Mutating a nanobody against an Achromatium SCP2 domain-containing protein

The target is an SCP2 domain-containing protein from an unclassified Achromatium.

Target sequence: MPYTRSCVSHYLTLPMQLLPQEVRYKIAAQILNMIFHKERNQGDLDFLENHQVRIALADANLDVLITLKNRQIYPITKDETPELTISGTIYDYLLLIAGREDPDTLFFQRRLSMQGDTGLGVHLKNFLAAIDYTTLPLGNFIQPTVNKGLSFYEWLM

Starting nanobody, numbered sequentially: QVQLVETGGGLVQAGGSLRLSCAASGNIPSPLFWGWYRQAPGKQRELVAAIFLGGLILYADSVQGRFTISRDNAKNAVYLQMNSLTPEDTAVYFCNAIILYPGPGPRAELYWGQGTQVTVSS

All structures and binding outcomes here were predicted by computer, not measured.

Step 1 modeled F33Y+L56F+P106A+L110F, which appeared to impair binding severely. In the parent, the starting nanobody, Phe33 in CDR1 lay against target Leu19 and Ile27, and Leu56 in CDR2 against Met34 and Phe141. In CDR3, Pro106 met target Tyr11 and Leu110 met Leu18. The variant could not be placed reliably, and no single mutation could be blamed.

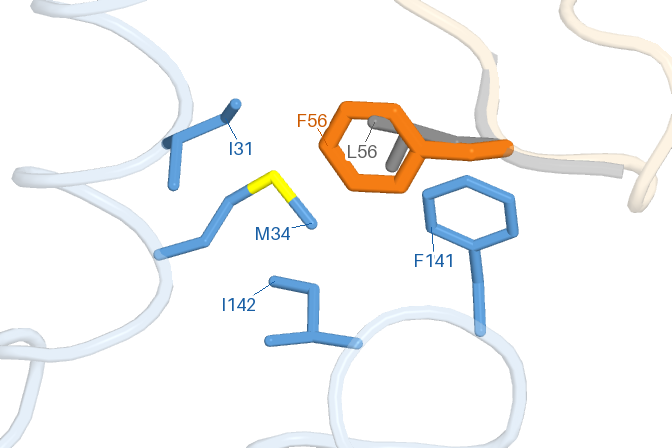
L56F laid onto the parent's pose near target Ile31, Met34, Phe141 and Ile142, with the old side chain gray, the new one orange and target residues blue. These views use one predicted model apiece and draw its polar contacts as dashes; the text goes by what most predictions agree on, which may be fewer bonds.

In step 2, R107N was expected to lower affinity. Arg107 in CDR3 had no consistent target contact, yet replacing it left the binding pose uncertain. The contacts did not explain this.

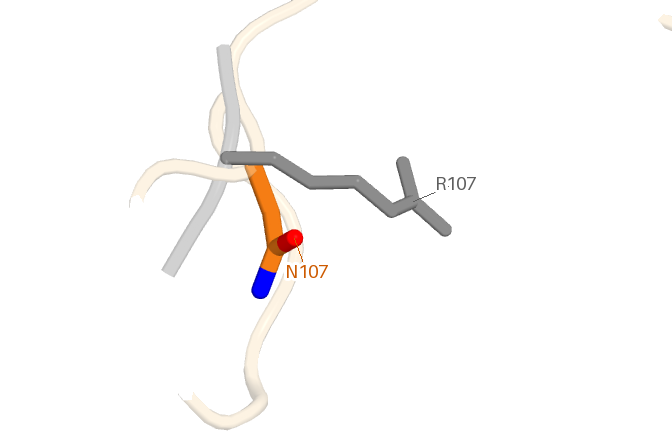
R107N, with no target residue close enough to draw.

In the L32R variant of step 3, the predicted interaction was roughly preserved. Leu32 in CDR1 had rested on target Pro15, whereas arginine found no stable partner, and a hydrogen bond from the binder's Tyr59 backbone to target Gln30 disappeared. Neither contact seemed essential. The parent was retained.

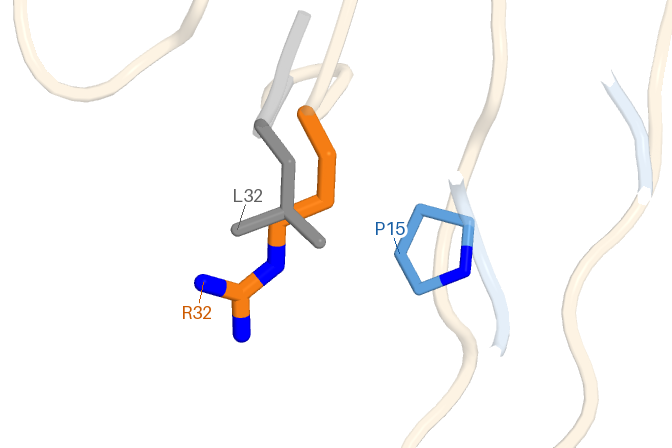
L32R beside target Pro15.

The computed consequence of Y59F+I98K+P106G+L110I, in step 4, was greatly weakened binding. No dependable pose emerged. Ile98 in CDR3 had sat against target Pro15 and Leu19, so lysine may have brought a charge into a nonpolar patch. However, the residues contacting target Gln30, Tyr11 and Leu18 changed too.

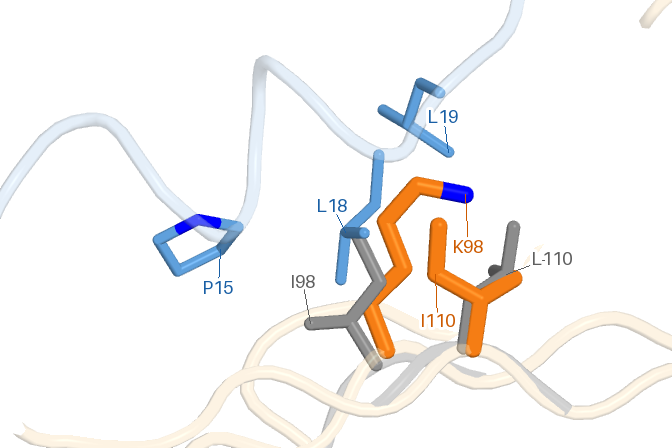
I98K+L110I laid onto the parent's pose near target Pro15, Leu18 and Leu19.

In step 5, G55I+L58I+I99V boosted predicted binding. In CDR2, Gly55 had only grazed target Phe141, while isoleucine packed against it. Position 58 went from contacting target Ile27 and Gln30 to Lys26 and Ile27, and position 99 in CDR3 remained without a partner.

The pose also shifted. Binder Phe33 gained target Val23 as framework Tyr37 lost it, Leu56 left Phe141, and the Tyr59 hydrogen bond vanished. The added hydrophobic surface at 55 plausibly helped, although it was not tested alone. This variant became the parent.

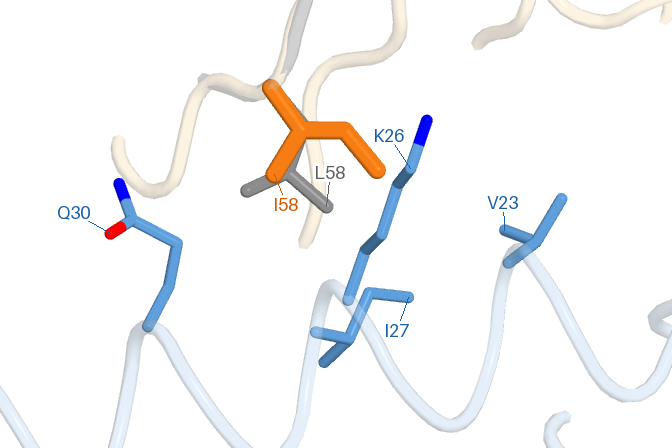
L58I near target Val23, Lys26, Ile27 and Gln30, with the old binder laid onto the new pose.

Step 6 modeled L56D, and binding appeared to suffer badly. Leu56 had been nestled against Ile27, Gln30, Ile31 and Met34 on a target helix, and the aspartate variant had no convincing pose. Stripping water from a carboxylate is costly, and this mostly nonpolar surface probably offered little in return.

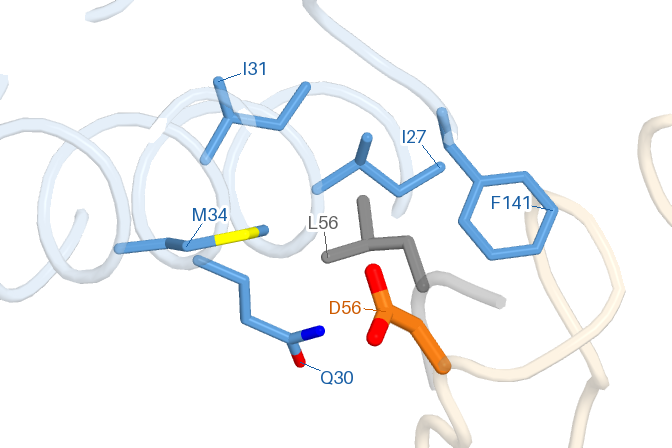
L56D among target Ile27, Gln30, Ile31, Met34 and Phe141.

E109Y, in step 7, was expected to leave affinity essentially intact. Glutamate and tyrosine at this CDR3 position both merely brushed target Leu18, suggesting that its chemistry mattered little. The mutation was not kept.

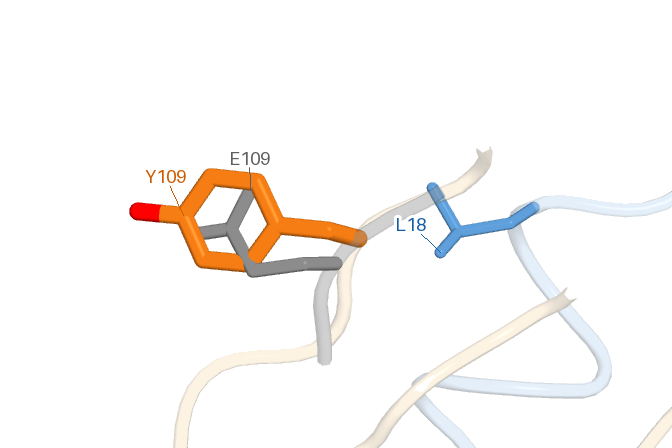
E109Y near target Leu18.

In the F33I+P104I+R107M+L110V variant of step 8, the modeled interaction was much weaker. The pose became unreliable. Of the four binder residues, only Phe33 had made substantial contact, spanning target Leu19, Val23 and Ile27. Isoleucine may not have covered what the ring did, though the three CDR3 mutations could also have disturbed their loop.

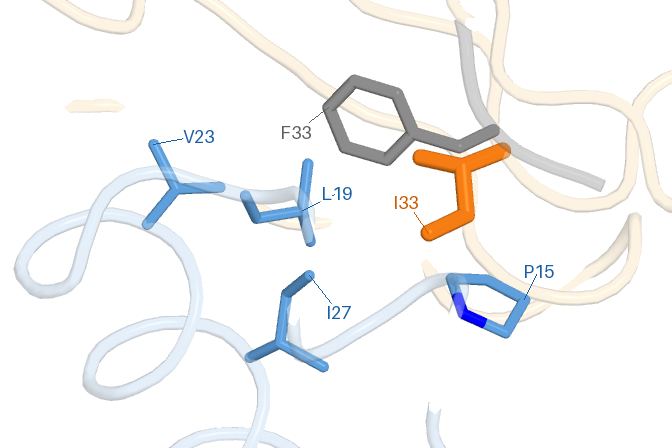
F33I near target Pro15, Leu19, Val23 and Ile27.

Step 9 introduced G105R, with binding predicted to be about the same. Neither residue engaged the target steadily, so this CDR3 position probably had room for a long, charged side chain but no use for it. The parent stayed.

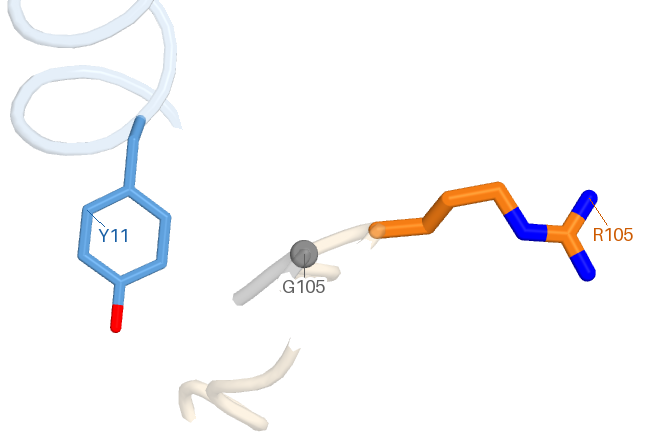
G105R near target Tyr11.

In step 10, L32F+L56D+G105H+R107K sharply reduced predicted binding. Again no trustworthy pose was found. Leu32 had contacted target Pro15, while positions 105 and 107 had touched little. L56D had already been very damaging alone and could account for the result, which therefore said little about the other mutations.

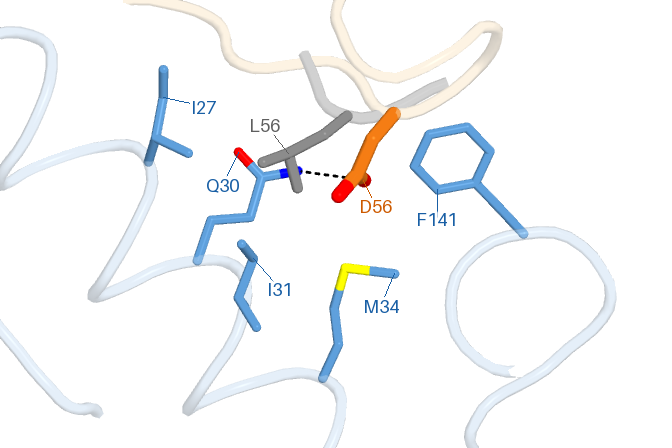
L56D facing target Ile27, Gln30, Ile31, Met34 and Phe141.

Step 11 modeled L56V, which appeared to enhance binding greatly. Valine kept the contacts with target Gln30, Ile31 and Met34 but gave up Ile27. The contacts alone did not explain the gain, but a shorter, beta-branched side chain may have fitted the helix more comfortably while remaining nonpolar, unlike aspartate. L56V was carried into the new parent.

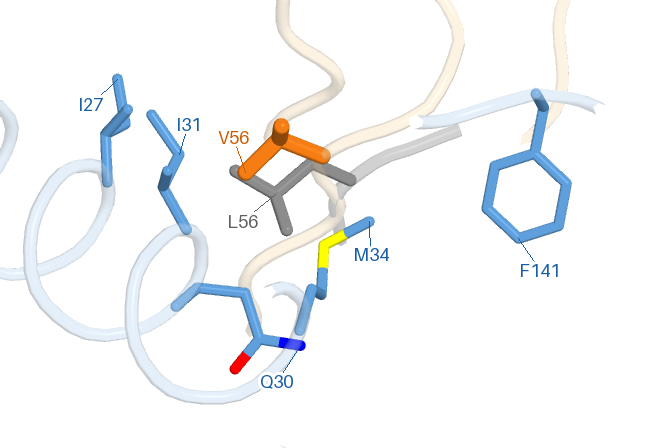
L56V among target Ile27, Gln30, Ile31, Met34 and Phe141.

In step 12, F33L+F52L+Y59R+L100Y was expected to lower affinity drastically. The variant lacked a credible pose. Phe33 had covered target Leu19, Val23 and Ile27, and Phe52 in CDR2 had covered Met16, Ile27 and Ile31. Tyr59 and Leu100 had made only glancing contacts. Losing two central aromatic rings was a likely cause, though not an isolated one.

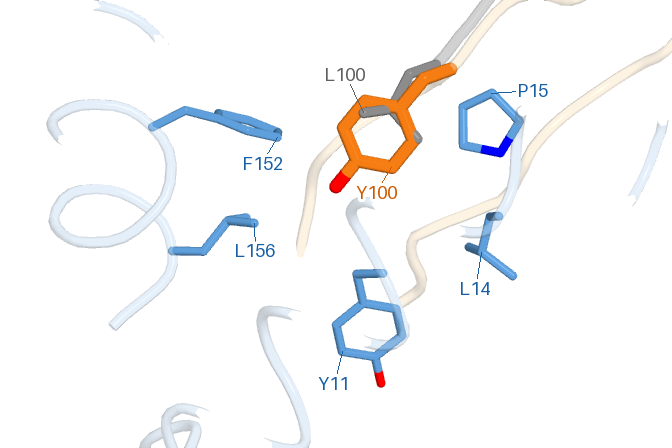
L100Y laid onto the parent's pose near target Tyr11, Leu14, Pro15, Phe152 and Leu156.

In the L100Y+P106F+R107N variant of step 13, the computed interaction was largely unchanged. Where Leu100 had skimmed target Tyr11, tyrosine hydrogen-bonded to that residue's backbone and packed against Pro15. Phe106 kept proline's contact with Tyr11 and added target Phe152, while position 107 still only grazed Leu14. The extra contacts brought no clear benefit, and the parent was retained.

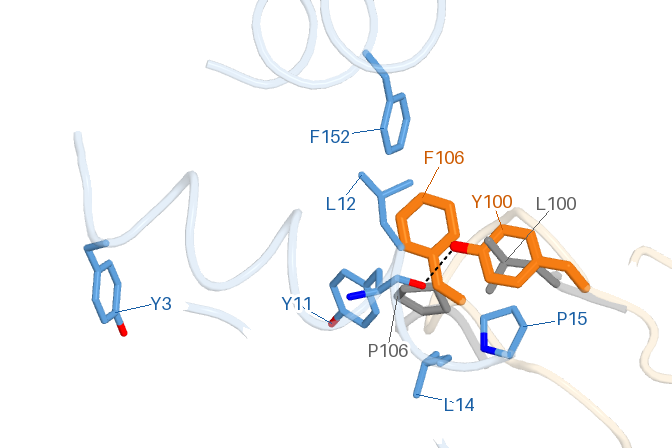
P106F+L100Y near target Tyr3, Tyr11, Leu12, Leu14, Pro15 and Phe152.

The predicted consequence of L32R+Y101D+P106G+R107N, in step 14, was strengthened binding. Arg32 maintained the contact with target Pro15, and position 107 remained marginal. Tyr101 had lacked a steady partner, but the backbone of Asp101 hydrogen-bonded to target Tyr11. Gly106 largely gave up proline's packing on that tyrosine, while the binder's Gly103 backbone bonded to it and Pro104 settled against target Tyr3 and Tyr11.

Exchanging a rigid proline for glycine may have let CDR3 rearrange, but the credit belonged to the group. All four mutations entered the parent, including R107N, which had been unfavorable alone in step 2.

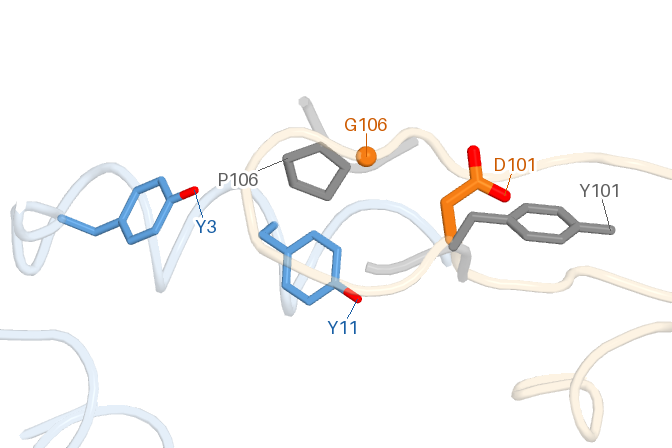
P106G+Y101D near target Tyr3 and Tyr11.

In step 15, I98L+D101S+G105R markedly reduced predicted binding. Leu98 met the same target residues as isoleucine, namely Pro15, Leu18 and Leu19. Ser101 lost the backbone hydrogen bond to Tyr11, and position 105 exchanged a faint contact with target Tyr3 for one with Tyr11. Binder Arg32, Phe52 and Leu100 each lost a contact, while Tyr37, Ala108 and Leu110 each gained one. The loop may have slipped from its favorable arrangement, though the responsible mutation was unclear.

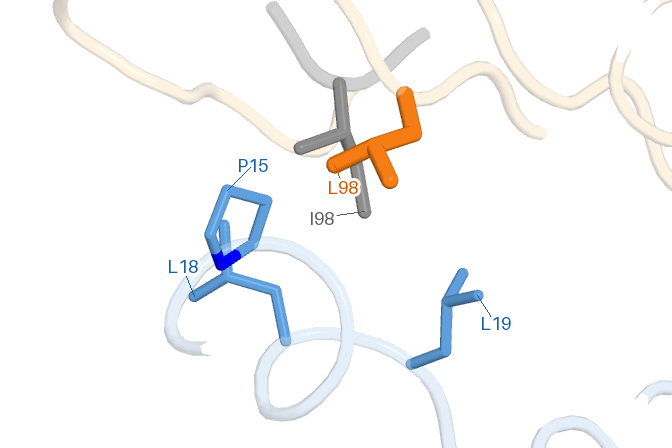
I98L against target Pro15, Leu18 and Leu19.

Step 16 modeled P31A, which appeared to leave binding practically unaffected. Neither proline nor alanine at this CDR1 position held a target contact, and the mutation was not adopted.

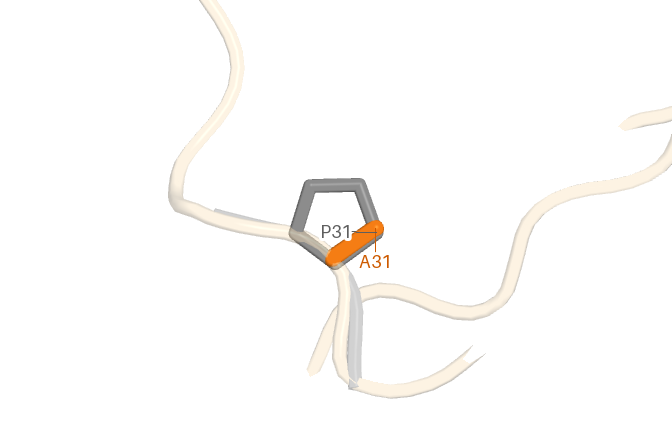
P31A, with no target residue near enough to show.

The best design was the step 14 variant, L32R+G55I+L56V+L58I+I99V+Y101D+P106G+R107N. It had a confidently modeled interface and was predicted to bind far better than the starting nanobody.

Final sequence: QVQLVETGGGLVQAGGSLRLSCAASGNIPSPRFWGWYRQAPGKQRELVAAIFLGIVIIYADSVQGRFTISRDNAKNAVYLQMNSLTPEDTAVYFCNAIVLDPGPGGNAELYWGQGTQVTVSS

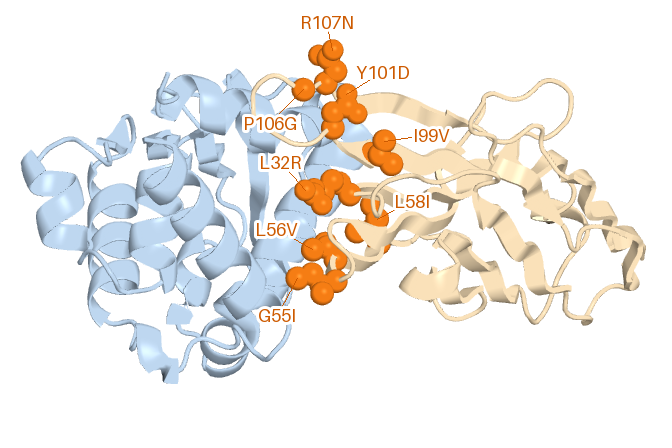
The final complex, with the target pale blue, the binder pale orange and side chains that differ from the start as orange spheres.

Overall, the predictions favored nonpolar side chains fitted to a largely helical, hydrophobic target surface. Binder Phe33 and Phe52 flanked target Ile27, with Ile58 alongside, while Ile55 reached Phe141 and Ile142 and Ile98 covered Pro15, Leu18 and Leu19. The clearest preference was for a compact hydrophobic residue, valine, at binder position 56, against target Gln30, Ile31 and Met34. Around target Tyr11, the favored CDR3 offered backbone hydrogen bonds from Asp101 and Gly103 and packing from Leu100 and Pro104, with glycine at 106.

The predictions argued against aspartate at 56. Less certainly, because these mutations came only in groups, they argued against replacing Phe33, Phe52, Ile98 or Asp101. Single mutations at the peripheral binder positions 31, 105 and 109 offered no predicted gain.